The target is a molybdenum-binding protein from Desulfomonile tiedjei.

Target sequence: MVLRVRSKIWIENDKGQLVIGTGRLRILQTILETGSINKAAQKLKQPFRAVWGKIKATEERCGFKIVERTSEGSKLTREGLELLWTYTRLRNRCEKFTDTQFSDLFGTSATTQDPKDTAEH

Starting binder sequence: SAEEELKKMSTADLEAFGDRLLAARDFLRAEHRKHGSSPALDAATETVHSLIYIAMSILLLNEMKEKKENQ

Predicted structure:
Amino acid sequence: MVLRVRSKIWIENDKGQLVIGTGRLRILQTILETGSINKAAQKLKQPFRAVWGKIKATEERCGFKIVERTSEGSKLTREGLELLWTYTRLRNRCEKFTDTQFSDLFGTSATTQDPKDTAEH
Amino acid sequence: SAEEELKKMSTADLEAFGDRLLAARDFLRAEHRKHGSSPALDAATETVHSLIYIAMSILLLNEMKEKKENQ
Repeated sequence: MVLRVRSKIWIENDKGQLVIGTGRLRILQTILETGSINKAAQKLKQPFRAVWGKIKATEERCGFKIVERTSEGSKLTREGLELLWTYTRLRNRCEKFTDTQFSDLFGTSATTQDPKDTAEH
Repeated sequence: SAEEELKKMSTADLEAFGDRLLAARDFLRAEHRKHGSSPALDAATETVHSLIYIAMSILLLNEMKEKKENQ
């Protein structure tokens, strides 16, 4: 069998609006890495105003600031870091569970080493 | 420094430390609701917030690097 499962997790607010998913995570991680919205936009090959607009939309939708200015550029707020970290943990746990369930239901398990195969006398 | 020491931790150990920091934050929030602000409570809160920031930053940057390497 040459099948594999993929999953996609995003978080919405109570109005059904996207707050955080893989794309927004990548933007915010890149801001964390570069210290600058402009540098992050350049690295992601997106226009600055598109990146900025996505940040502002996320902040409006979740109700708190995620990016704040510094004297040297921009950084994530503590609340933003906690959101991103919690989302990352949720996604990773769901992906692992989905992969395990796929293996169980479709019989796509890791290579089996029967105890007799490895316990050579 | 705290940042240097946290960077030396394994991902699993740093995640566990982060969980303890979040529990401490929740405890400090409860103490603030019960008793209001004090210099000691404010100092403890600032310390926990700073450590959360450092730990979560390291974890998120490490996660981003691992995803790039696996793509």

The starting design is a 71-residue helical minibinder that rests mainly on its third helix. There, Tyr53, Met56, Leu59, Leu60 and Leu61 cover a target surface that includes Leu32, Leu81, Leu84 and Trp85. From the second helix, Asp19 and Arg25 form salt bridges with the target's Arg89 and Glu82.

All structures and outcomes here come from computer predictions, assessed at the interface, and none is measured. Each variant mutates the incumbent, the best binder so far, and is compared with it.

## Variant 1

Binder Glu15 packs on target Trp85, Leu22 grazes target Glu82, and Lys68 sits near the target's like-charged Lys43. After E15M, L22R and K68F, is the binder predicted to attach better?

Result: No, it is predicted to attach less well. Met15 still meets the target's Trp85, Arg22 pairs with its Glu82, and Phe68 lies on its Arg26. These plausible contacts do not explain the decline.

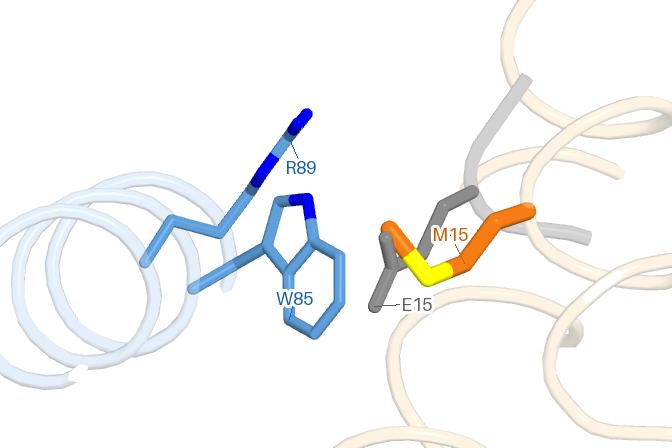
E15M beside target Trp85 and Arg89, with the old side chain gray, the new one orange and target residues blue. Only one of the repeated predictions is pictured each time, with dashes for its possible hydrogen bonds; the discussion ignores those that don't recur across predictions.

## Variant 2

Binder Lys67 pairs with target Glu95 but lies near the target's positive Arg91. What consequence does K67E have for predicted binding?

Result: Essentially none. Glu67 forms salt bridges with target Arg26 and Arg91. With both charges nearby, the reversal probably just exchanges partners.

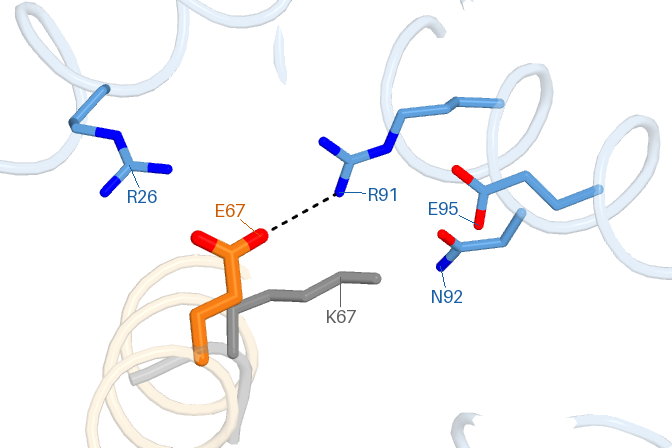
K67E with target Arg26, Arg91 and Glu95.

## Variant 3

Binder Ile52 touches the target's Arg78 and Glu82, Leu59 its Trp85, and Leu61 its Leu32 and Glu33. What do I52N, L59V and L61M do to predicted affinity?

Result: They leave it about unchanged. Asn52 loses contact, while Val59 and Met61 keep the old partners. The retained hydrophobic packing and rearranged salt bridges elsewhere may cover the loss.

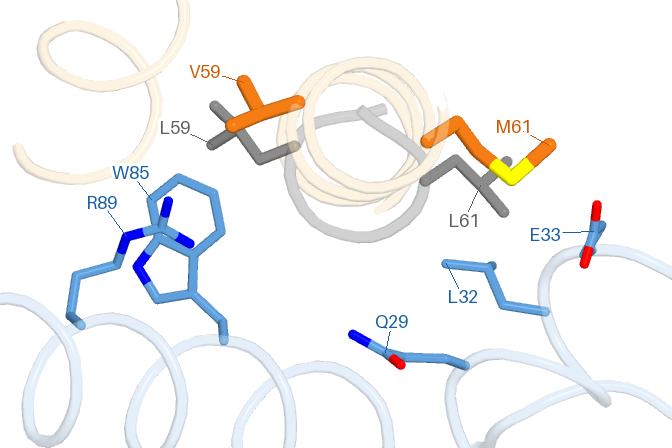
L61M and L59V with target Leu32, Glu33 and Trp85.

## Variant 4

Binder Ala55, in the third helix, has no steady target contact. Does A55V improve modelled attachment?

Result: No, it is about as before. Val55 makes no lasting contact either, so its extra bulk apparently adds nothing to the interface.

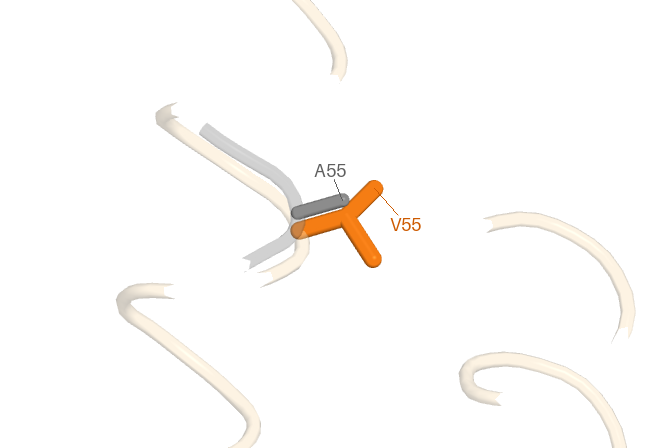
A55V, with no target residue close enough to draw.

## Variant 5

Binder Ser38 lies in a loop, off the interface. What follows for predicted binding from S38T?

Result: Little or nothing. Thr38 also stays clear of the target, which probably explains the indifference.

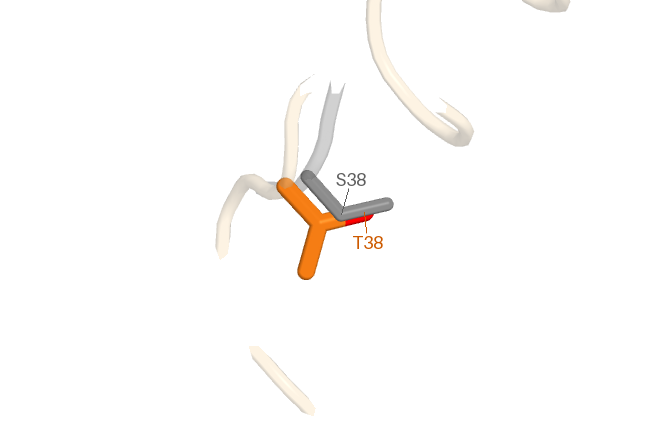
S38T, with no target residue in range.

## Variant 6

Binder Glu63 packs on target Thr88 and forms a salt bridge with target Arg91. How does E63L affect expected affinity?

Result: It lowers it. Leu63 only brushes the target's Trp85, Thr88 and Asn92, and binder Leu60 loses its backbone hydrogen bond to target Gln29. Leucine seems to give up polar bonding for little packing.

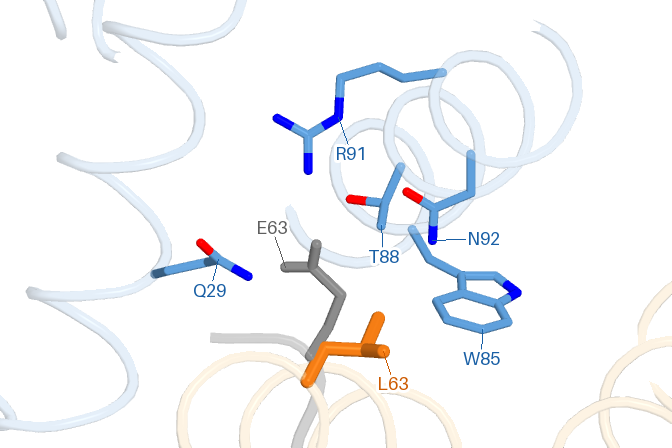
E63L with target Trp85, Thr88, Arg91 and Asn92.

## Variant 7

E63N replaces the same glutamate, the partner of target Thr88 and Arg91. Is the binder predicted to attach better?

Result: No, about as before. Asn63 hydrogen-bonds to target Gln29. Set beside leucine, this suggests that a well-placed polar group can stand in for the charge.

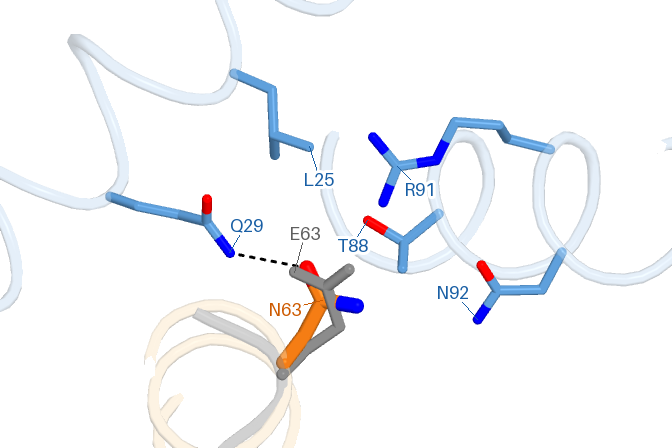
E63N with target Gln29, Thr88 and Arg91.

## Variant 8

Binder His49 rests on the target's Arg78, Glu63 on its Thr88 and Arg91, and Met64 on its Gln29 and Glu33. What consequence do H49D, E63Y and M64N have for modelled binding?

Result: It becomes weaker. Asp49 pairs with target Arg78, Tyr63 packs on target Trp85 and Thr88 and hydrogen-bonds to the former, and Asn64 hydrogen-bonds to target Glu33. The new bonds may not repay the loss of glutamate's salt bridge and methionine's bulk, but the mutations cannot be judged separately.

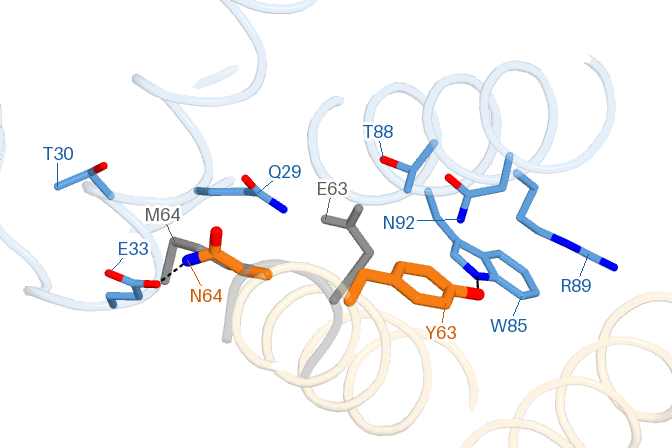
E63Y and M64N with target Gln29, Glu33, Trp85 and Thr88.

## Variant 9

Binder Arg25 pairs with the target's Glu82 while lying near its Arg78; Glu63 and Lys67 pair with its Arg91 and Glu95. What do R25F, E63Q and K67E do to predicted affinity?

Result: They lower it sharply, and the binder can no longer be placed reliably, so new contacts are unknown. K67E alone is tolerated, which points to R25F, E63Q or the combined disruption of the original salt bridges.

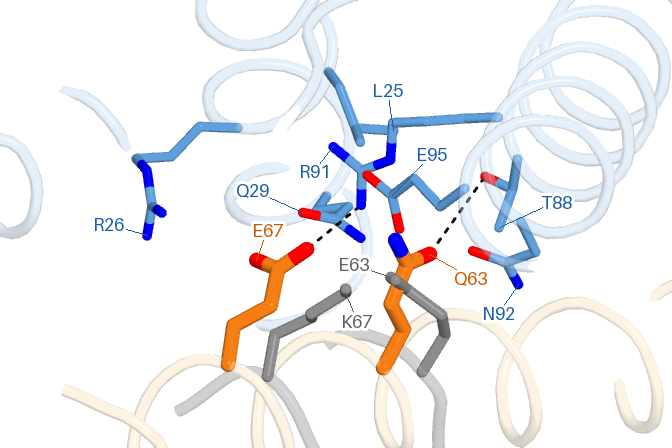
E63Q and K67E with target Arg26, Thr88, Arg91 and Glu95.

## Variant 10

Binder Ile52 touches the target's Arg78 and Glu82, Ser57 its Leu32, and Lys67 its Glu95. After I52L, S57P and K67V, is modelled attachment better?

Result: No, it is much the same. Leu52 and Val67 make no steady contact, while Pro57 packs on target Leu32 and Leu81. Proline usually strains a helix, but its nonpolar ring may compensate here.

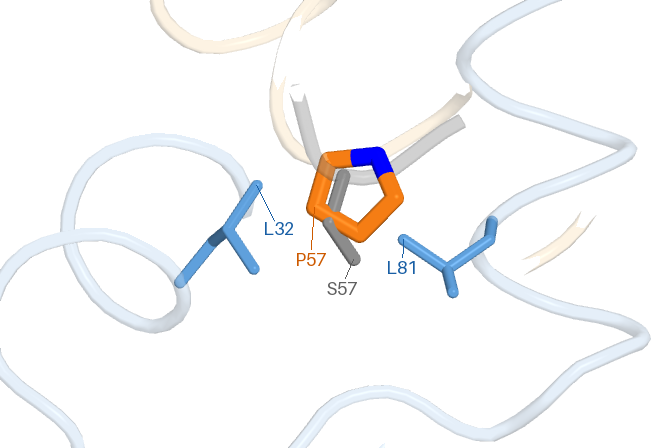
S57P with target Leu32 and Leu81.

## Variant 11

Binder Lys68 faces the like charge of target Lys43. What consequence does K68N have for expected binding?

Result: None to speak of. Asn68 just grazes target Arg26. The repulsion it removes is probably weak, as is common between exposed, flexible side chains.

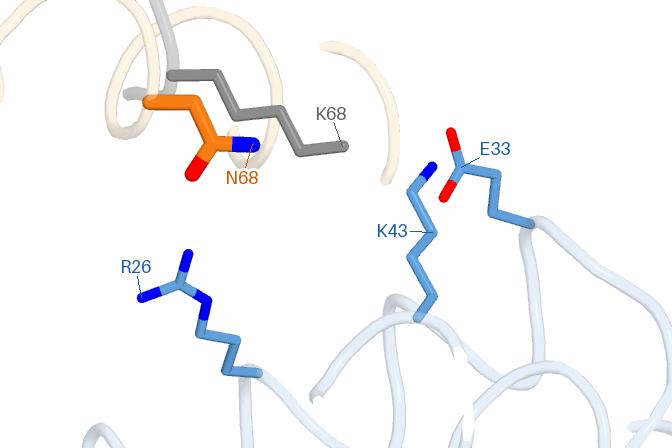
K68N with target Arg26, Glu33 and Lys43.

## Variant 12

K68Y puts an aromatic ring in place of that lysine near target Lys43. What does it do to predicted affinity?

Result: It leaves it roughly unchanged. Tyr68 packs on target Arg26, as Phe68 does in variant 1, but this peripheral contact seems worth little.

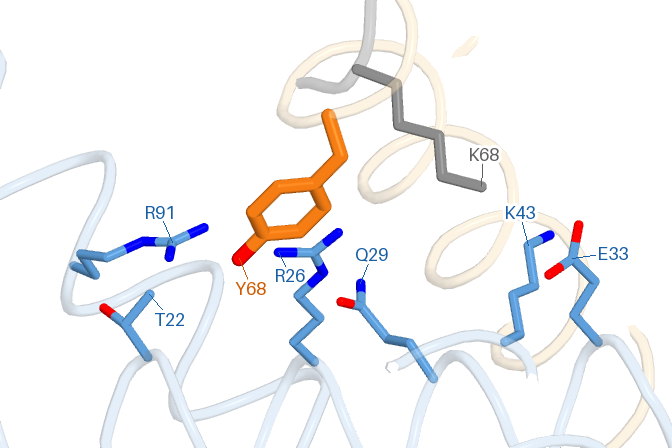
K68Y with target Arg26, Glu33 and Lys43.

## Variant 13

Binder Leu61 packs on target Leu32 and Glu33. Is the binder expected to attach better after L61A?

Result: No, it is expected to attach less well. Ala61 holds neither contact. A methyl group is probably too short to cover this patch.

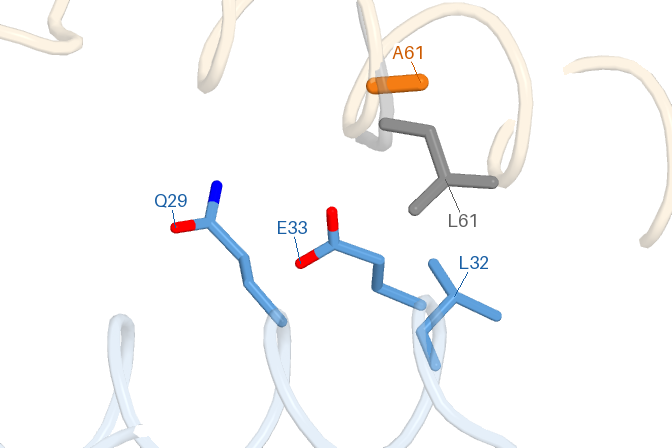
L61A with target Gln29, Leu32 and Glu33.

## Variant 14

Binder Ala2, at the start of the first helix, has no steady target contact. What consequence does A2V have for predicted binding?

Result: It becomes stronger, and this variant is the new incumbent. Val2 also stays off the target, so the contacts do not explain the gain.

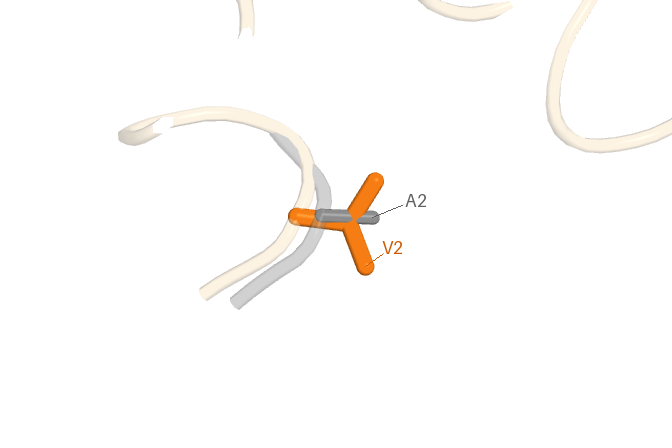
A2V, with no target residue near enough to show.

## Variant 15

Binder Thr47, in the third helix, does not steadily touch the target. What does T47I do to computed affinity?

Result: It lowers it, and the A2V design stays the incumbent. Ile47 makes no contact, but target Glu82 loses its light touch with binder Leu22 and meets binder Met56. A shift in how the helices sit may be responsible.

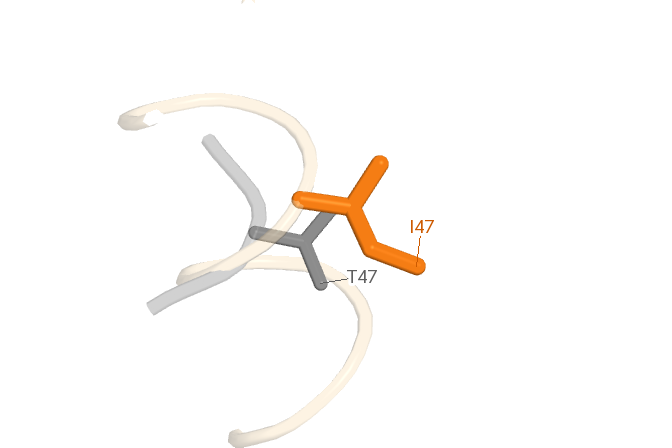
T47I, with no target residue in range.

## Variant 16

Binder Gly18 and Arg20, in the second helix, lack steady contacts, while His49 packs on target Arg78. After G18L, R20I and H49G, is the binder predicted to attach better?

Result: Yes, it is, and all three mutations join A2V in the incumbent. Leu18 packs on target Trp85, Ile20 makes no contact, and Gly49 only skims target Arg78. That arginine gains a salt bridge from binder Glu46 and a hydrogen bond from binder Ser50. Binder Glu15 and Asp19 let go of target Trp85 and Arg89.

Leucine may cover the tryptophan better, and removing histidine may open the arginine to polar partners, but no mutation can be credited alone.

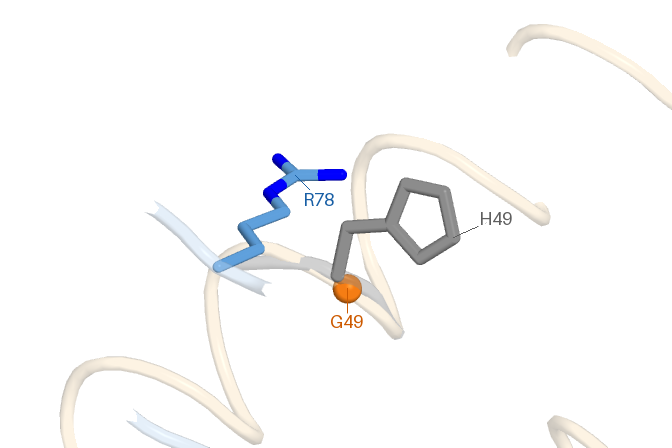
H49G with target Arg78.

## Variant 17

Binder Ile20, Ser38 and Lys65 all lack steady target contacts. What follows for modelled binding from I20G, S38G and K65R?

Result: It barely changes, and the incumbent stands. None of the replacements engages the target. This hints that Ile20 is not essential to the preceding gain.

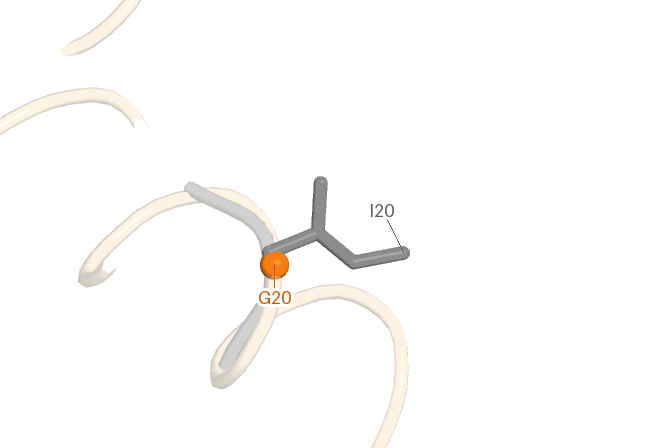
I20G, with no target residue close enough to draw.

## Variant 18

Binder Leu61 still lies against target Leu32 and Glu33. What does L61M do to predicted affinity?

Result: It leaves it about unchanged, so the mutation is not kept. Met61 holds target Leu32, though not Glu33. Unlike alanine, methionine seems long enough to preserve the useful packing.

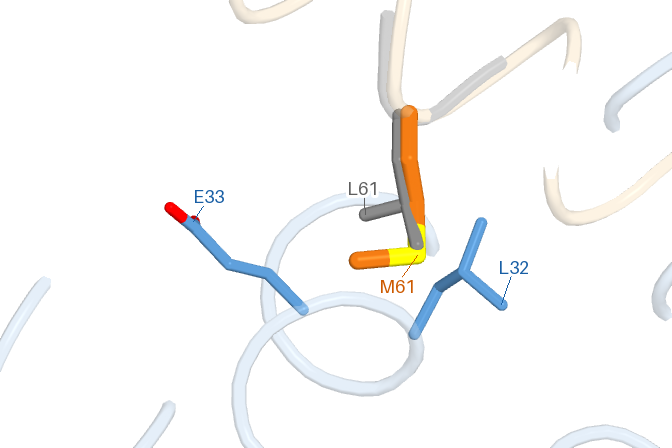
L61M with target Leu32 and Glu33.

## What the predictions favor

The best design is variant 16, carrying A2V, G18L, R20I and H49G. Its interface is modelled with confidence, and it is predicted to bind far better than the starting design.

Final sequence: SVEEELKKMSTADLEAFLDILLAARDFLRAEHRKHGSSPALDAATETVGSLIYIAMSILLLNEMKEKKENQ

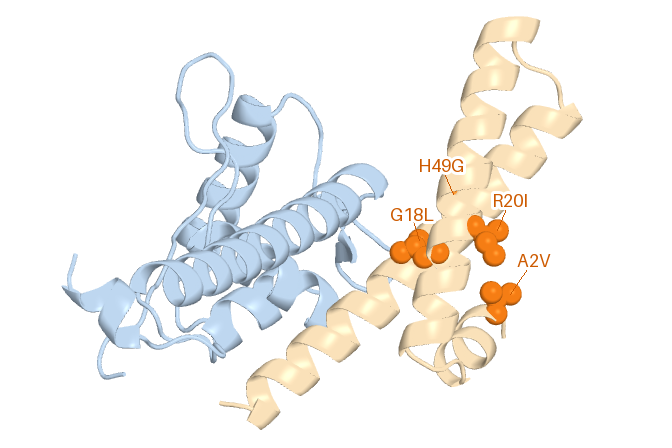
The final complex, with the target pale blue, the binder pale orange and side chains that differ from the start as orange spheres.

The predictions favor a hydrophobic center. Binder Leu18, Met56, Leu59 and Leu60 surround target Trp85, while Leu60 and Leu61 cover target Leu32. Position 61 needs a sizeable nonpolar side chain such as leucine or methionine. Binder Tyr53 packs on the target's Leu76, Arg78 and Leu81 and hydrogen-bonds to the Leu76 backbone, though its importance is untested.

Around that center, the models favor polar partners: binder Glu46 and Ser50 for target Arg78, binder Arg25 for target Glu82, and glutamate or asparagine at binder position 63, where the final Glu63 pairs with target Arg89. Binder positions 67 and 68 tolerate the single changes tried, without predicted benefit.

The predictions argue against alanine at binder position 61, leucine at 63, isoleucine at 47, and disrupting the salt bridges of positions 25, 63 and 67 together. Extra contacts alone do not guarantee better predicted binding.